# Reading a minibinder interface with 3-dehydroquinate dehydratase

The target is a 3-dehydroquinate dehydratase from Alphaproteobacteria. Its site is made mainly of two helical stretches, the loops that follow them and the two ends of the chain.

Target sequence: MKIGVVSAPERGETDRLLSKTAQALETAGVRTSGIVKVLEHVSEFENGCDMKVRVLPAGPVIKITQSLGQGSGACRLDPGAIAESVAQVENGALHEAQIFILNKFGPEEVAGRGFRNVIGEALELGIPVLVGVGPASRAEFDTFAGGFAETLPAEADAIRDWCLNTVQENAER

Starting minibinder, 74 residues: SAEEIRETLRLLARHPGFRRTAELALRAETREGFAEAYAQFVVDYEATRNDGSISRAHRALIRRFGRLTRELIQ

Predicted complex (target, then binder):
Amino acid sequence: MKIGVVSAPERGETDRLLSKTAQALETAGVRTSGIVKVLEHVSEFENGCDMKVRVLPAGPVIKITQSLGQGSGACRLDPGAIAESVAQVENGALHEAQIFILNKFGPEEVAGRGFRNVIGEALELGIPVLVGVGPASRAEFDTFAGGFAETLPAEADAIRDWCLNTVQENAER
Amino acid sequence: SAEEIRETLRLLARHPGFRRTAELALRAETREGFAEAYAQFVVDYEATRNDGSISRAHRALIRRFGRLTRELIQ
């Protein structure tokens, strides 16, 4: 069982590292599953309420945020878009994936929703997991992971090398 | 595969509720030996399935062991 955790201290750095890693693995011919954040953006909104994820390996881009209405300026996750993202991953070829990548184990997963069950399915299949975890969700993630998680350096080459080595070791078993 | 089963067993043996299953399966050298381990696994699984202290990662190992061993003995 292989679980790699990335928790970069700077805002948005975990998302950047995981999205770059997914791209590098795909270029190397690794079969992926999961989601990563879309990094290329010109926000159409002043509050940045247009966060998007990409379903791996070549799935749709889904906007996962919504505005809270007229004049509020507030922005929150769209539960329907989150559910659509989960369904796209579940309907994909998860059992053929060499690695599962989740940009964030966050409040939805802490609450027992979002990608929590899909991570569990990947682990049951013996698929390595790479996951981003913020400080607020770390304690619940550690409970979920049961002591099997390995914290990775927040450095692109180290994360990529861990993924490639893990995929190779798993294929040789 | 037998290698995947052995790897899963080493991790599963860390759980006291599956100690007997792990002992039988680590000694298994034949399909019949793995069938005996699977019969014990069903007993141990039912005894532990409602234990809320078992992490999701441990439940994944338990389910993976059950599936791999069942496939081996068919």

The binder lays its fourth helix across target residues G120 to G126 and F144 to F148, while its first helix reaches target M1, F148 and R173. All structures and changes in binding described here come from computation, not measurement. Each variant is made from, and compared with, the template, meaning the best design so far.

## Along the fourth helix

Q: Binder R63 forms a salt bridge with target E124, R64 hydrogen-bonds to the target backbone at E124 and L125, and binder R67 does so at E124. What does R63->K/R64->Q/R67->F do?

A: It ranks worse, and the starting design remains the template. The variant cannot be placed reliably on the target, so its contacts are unknown. Losing the arginines' polar bonds is a plausible cause, but no single mutation can be blamed.

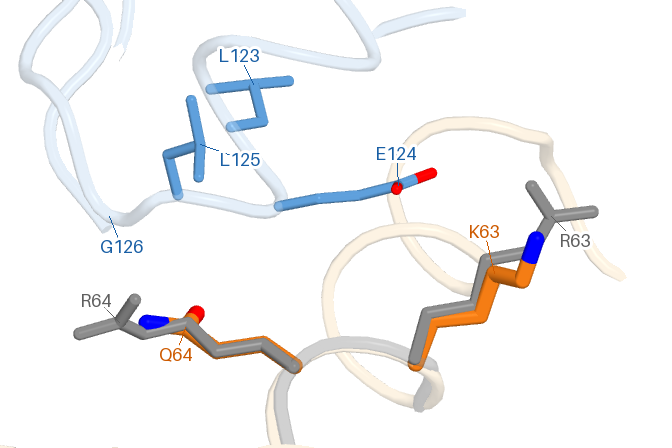
R63->K/R64->Q laid onto the template's pose near target L123 to G126, with old side chains gray, new ones orange and target residues blue. Throughout, dashed lines are the polar contacts of just the one model drawn; the text goes by what most predictions agree on, which may be fewer bonds.

Q: Binder A57 sits against target M1, A145 and F148, and its backbone hydrogen-bonds to that of target F144. How does A57->F fare?

A: The mutation is predicted to weaken binding and is dropped. No dependable binding mode emerges. Where two backbones come this close, there is probably too little room for a phenyl ring.

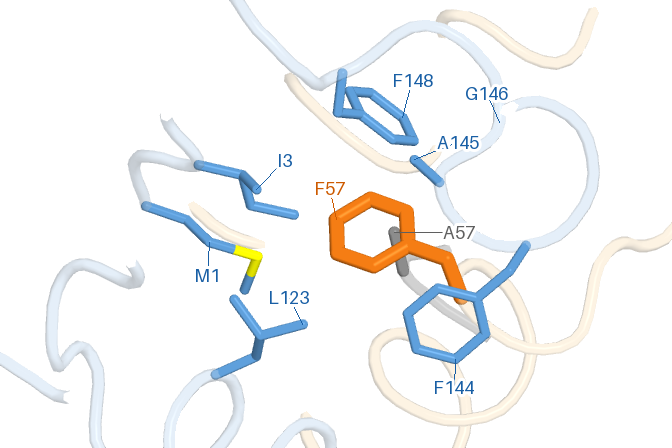
A57->F among target M1, I3, L123, F144, A145 and F148.

Q: Binder R63 both rests on target E124 and pairs with its charge. What follows from R63->M alone?

A: This variant ranks worse and is set aside, with its position on the target uncertain. Methionine offers a long side chain without a charge, which suggests that packing alone cannot replace the salt bridge.

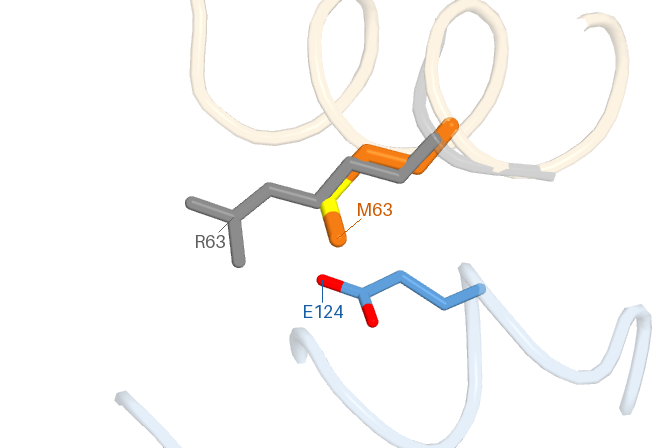
R63->M beside target E124.

Q: Binder H58 lies against G146 and F148 in a target loop. What is the effect of H58->F?

A: It is predicted to strengthen binding greatly, and F58 enters the template. The new ring touches only target F148, and probably suits that nonpolar partner better than histidine does. Elsewhere, binder R67 trades its backbone bond for a salt bridge with target E124, while binder A57 leaves target M1 and binder L61 leaves target F148.

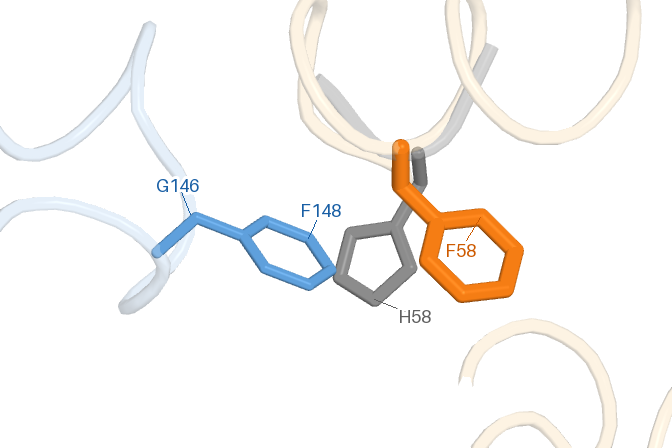
H58->F with target G146 and F148.

Q: Binder R56 contacts target G120 and F144, shares a backbone hydrogen bond with F144 and forms a salt bridge with target E124. What happens when R56->E reverses its charge?

A: The variant ranks better and becomes the template. E56 still touches target F144, without the backbone bond, and now pairs with target R116. Binder A60 gains target G120, and binder A57 loses target F148. Since binder R63 already pairs with target E124, engaging a separate charge may be worth more.

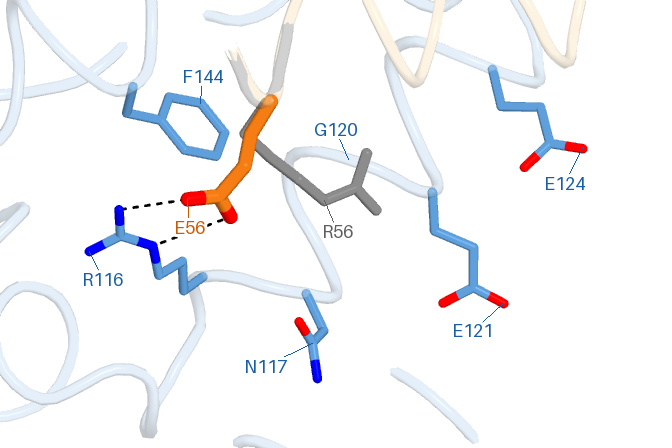
R56->E with target R116, G120, E124 and F144.

Q: Binder R64 touches target E124 and G126 and hydrogen-bonds to the backbone of E124 and L125, where a target helix ends. How does R64->Y compare?

A: It ranks far worse and is not kept. Tyrosine covers target E124, L125 and G126 but makes neither hydrogen bond. Arginine probably caps the carbonyl groups exposed at the helix end, as the ring does not. Binder R63 also loses its salt bridge, and binder E7 its contact with target R173.

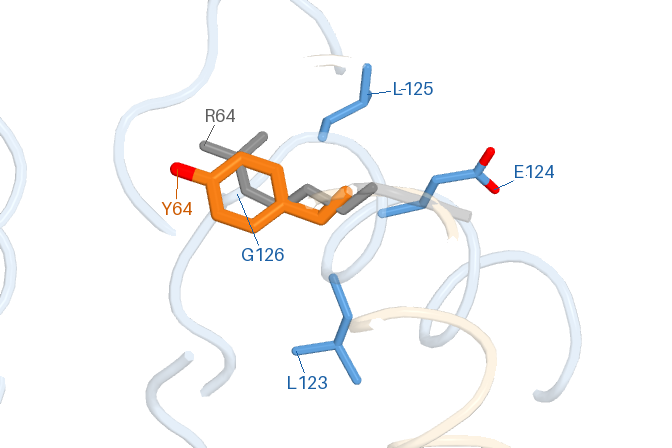
R64->Y beside target L123, E124, L125 and G126.

Q: Binder E56 leans on target R116 and F144, forming a salt bridge with the arginine. Does shortening it with E56->D matter?

A: Predicted binding is about the same, so the template keeps E56. Aspartate preserves the salt bridge and the contact with target F144, and adds a backbone bond to that residue. Charge seems to count for more than length here.

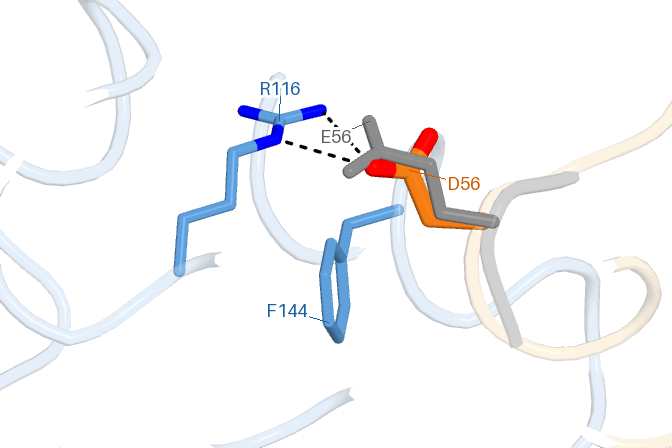
E56->D with target R116 and F144.

## The binder's body and the central patch

Q: Binder L9 and Y45, in the first and third helices, make no lasting contact with the target, and its loop residue R14 only grazes target F148. What comes of L9->A/R14->P/Y45->V?

A: Together they are predicted to strengthen binding, and all three are carried forward. None of the new residues holds a contact with the target, so contacts do not explain the gain. An effect on the binder's own fold is possible, but the credit cannot be divided.

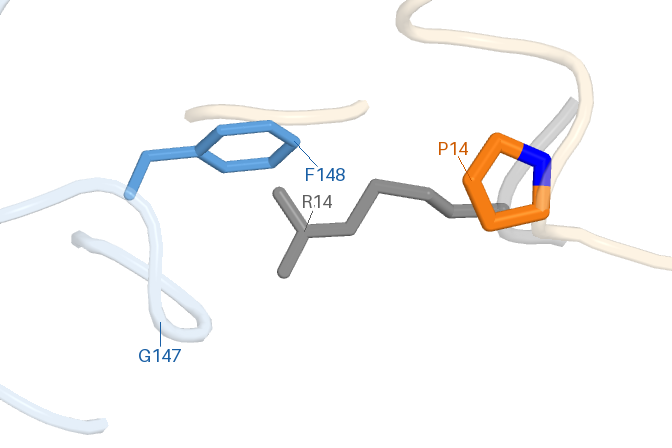
R14->P near target G147 and F148.

Q: Binder L11 touches target M1, binder E56 pairs with target R116, and binder F58 rests on target F148. Where does L11->V/E56->Q/F58->Y rank?

A: Far worse, leaving the template unchanged. V11 meets target F148 instead of M1, Q56 makes a hydrogen bond in place of the salt bridge, and Y58 stays on target F148. The lost charge, the shorter side chain and a hydroxyl near a nonpolar patch could each contribute.

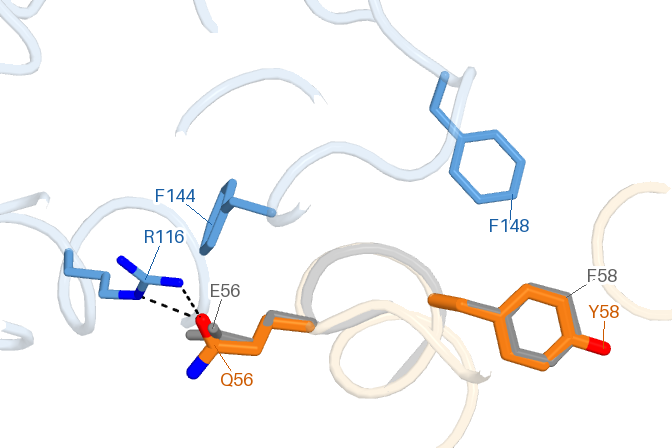
E56->Q/F58->Y with target R116, F144 and F148.

Q: Binder A57 bonds to the backbone of target F144 and touches A145, binder A60 fits against target G120 and L123, and binder R67 now bonds to the backbone of target E124. What does A57->T/A60->G/R67->Q do?

A: The set is predicted to weaken binding sharply and is discarded. The model gives no trustworthy arrangement of the complex. Threonine may crowd a tight spot, glycine may loosen the helix and glutamine may fall short of its partner, but these effects are not separated.

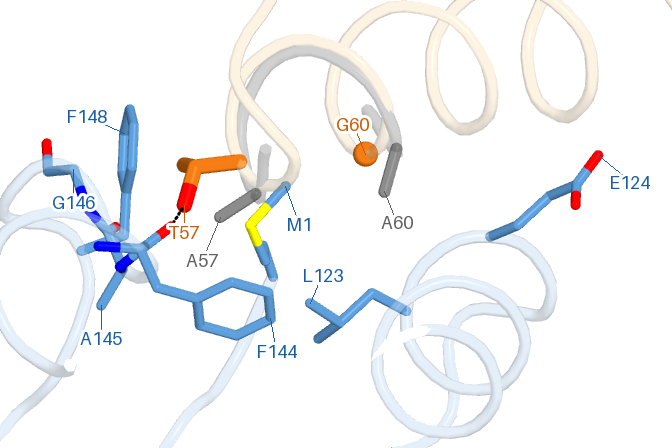
A57->T/A60->G among target M1, L123, E124, F144, A145 and F148.

## The charged rim and the end of the target helix

Q: Binder E7 forms a salt bridge with target R173, and binder L11 touches target M1. Binder R64 bonds to the target backbone at E124 and L125, close to the like charge of R173. How does E7->S/L11->I/R64->N fare?

A: It ranks worse, and the template stands. S7 loses touch with the target, I11 shifts to target F148, and N64 keeps the backbone bond to target E124 but not L125. Binder E4 reaches target R173 and binder R67 bonds to target L125, apparently without making up for the losses.

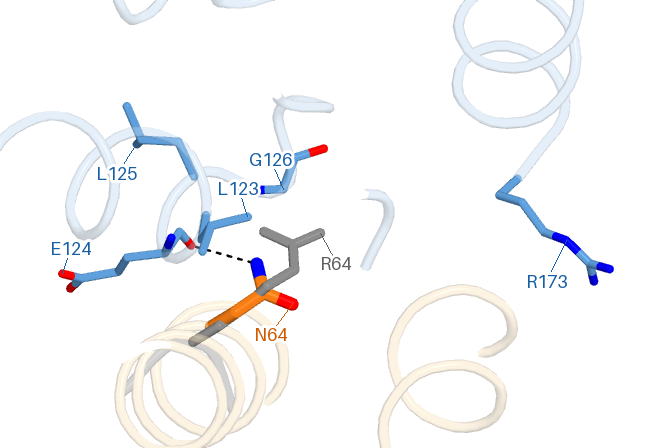
R64->N with target L123 to G126 and R173.

Q: Binder S55, in a loop, brushes target T143 to G146. Binder E56 pairs with target R116, and binder R64 bonds to the end of the target helix. What is expected of S55->Q/E56->R/R64->A?

A: Binding is predicted to weaken greatly, and none of the mutations is kept. With no reliable placement, new contacts cannot be read. Removing both the acid and the capping arginine is a likely cause, given the single mutations at those positions, though Q55 may also play a part.

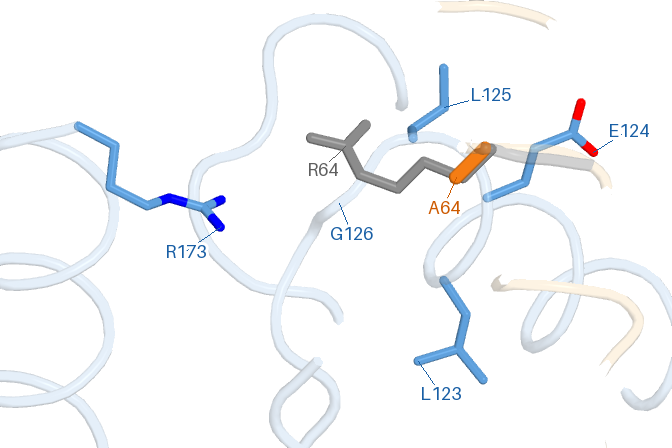
R64->A laid onto the template's pose near target L123 to G126 and R173.

Q: Binder E7 lies against target R173 and pairs with its charge. What does E7->Q do by itself?

A: The ranking is essentially unchanged, and E7 stays. Glutamine still touches target R173 and hydrogen-bonds to it, so a neutral polar partner appears to be enough.

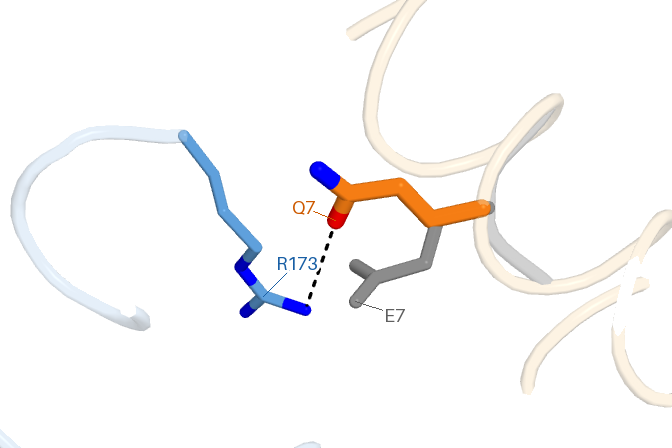
E7->Q beside target R173.

Q: Binder P16, in a loop, has no regular target partner, whereas binder E56 pairs with target R116 and binder R64 bonds to the target backbone. Where does P16->R/E56->R/R64->L land?

A: It ranks far worse and is dropped. R16 makes no lasting contact, and R56 returns to target G120, E124 and F144. L64 touches target E124 and G126 without hydrogen bonds, and binder A60 moves from target G120 to E124. Losing the target R116 pairing and the helix cap probably both hurt.

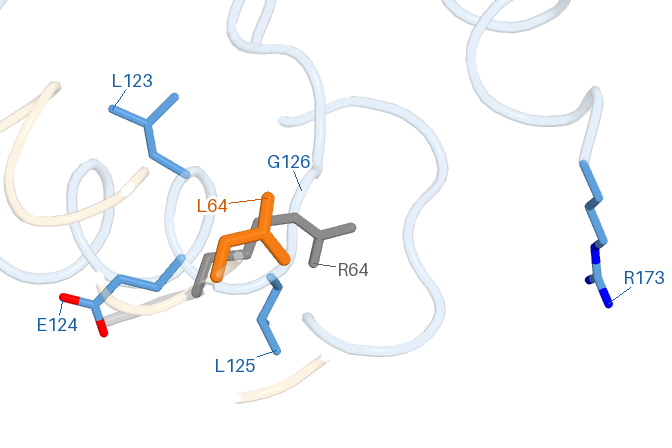
R64->L with target L123 to G126 and R173.

Q: The methyl group of binder A60 nestles against target G120 and L123. What is the result of A60->H?

A: Histidine is predicted to weaken binding, so alanine remains. H60 keeps both contacts and also touches and hydrogen-bonds to target E124, so the contacts alone do not account for the result. A bulky polar ring may fit poorly between closely packed helices.

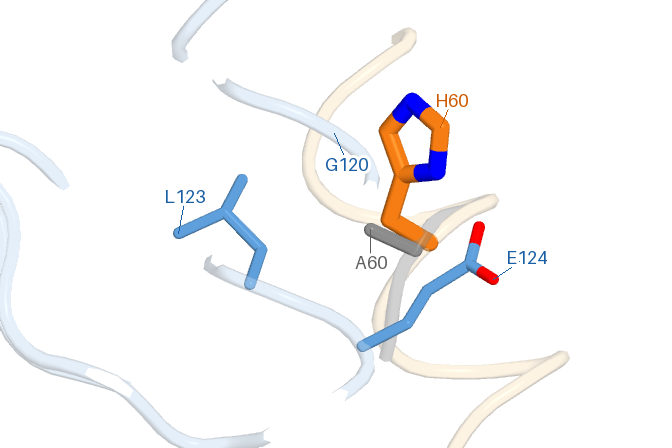
A60->H with target G120, L123 and E124.

Q: Binder R64 still bonds to the backbone of target E124 and L125. How does R64->Y behave now that the template carries A9, P14 and V45?

A: The variant ranks worse and is not adopted. Tyrosine again lies over target E124 to G126 without hydrogen bonds, while binder E4 gains target R173 and binder A60 shifts from target G120 to E124. Binder R63 keeps its salt bridge this time, which points to the missing backbone bonds as the shared cause.

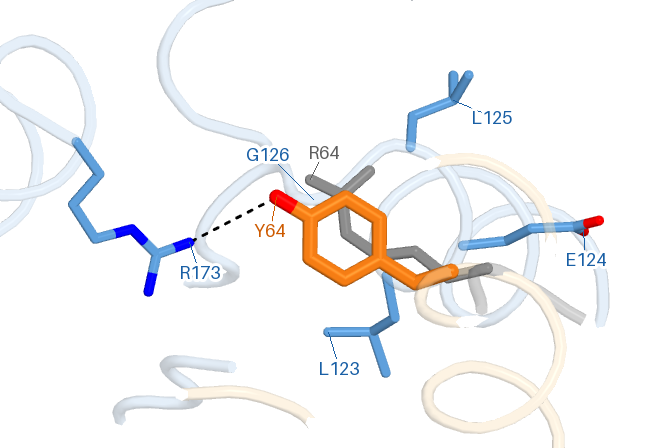
R64->Y with target L123 to G126 and R173.

## The whole interface

The best design carries L9->A/R14->P/Y45->V/R56->E/H58->F. It ranks far better than the start, and its interface is predicted with confidence.

Final sequence: SAEEIRETARLLAPHPGFRRTAELALRAETREGFAEAYAQFVVDVEATRNDGSISEAFRALIRRFGRLTRELIQ

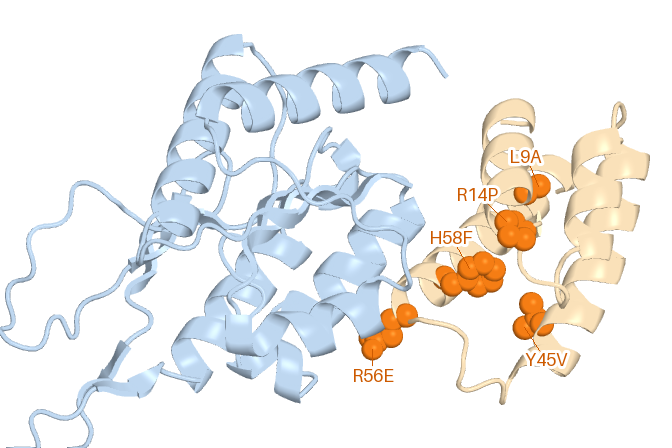
The final complex, with the target pale blue, the binder pale orange and side chains that differ from the start as orange spheres.

The predictions favor an interface carried by the binder's fourth helix. They call for an acid at position 56, either glutamate or aspartate, facing target R116, and a phenylalanine at 58 against target F148. Alanines suit the close approaches at binder positions 57 and 60. Arginine is favored at 63 to pair with target E124, and at 64 to bond to the target backbone at E124 and L125.

In the binder's first helix, glutamate or glutamine at 7 serves target R173 about equally. Binder L11 and R67 also contact the target but are never changed alone, and A9, P14 and V45 are supported only as a group. The predictions argue against bulky rings at binder positions 57 and 60, arginine in place of the acid at 56, and side chains at 63 or 64 that offer packing without the polar bonds.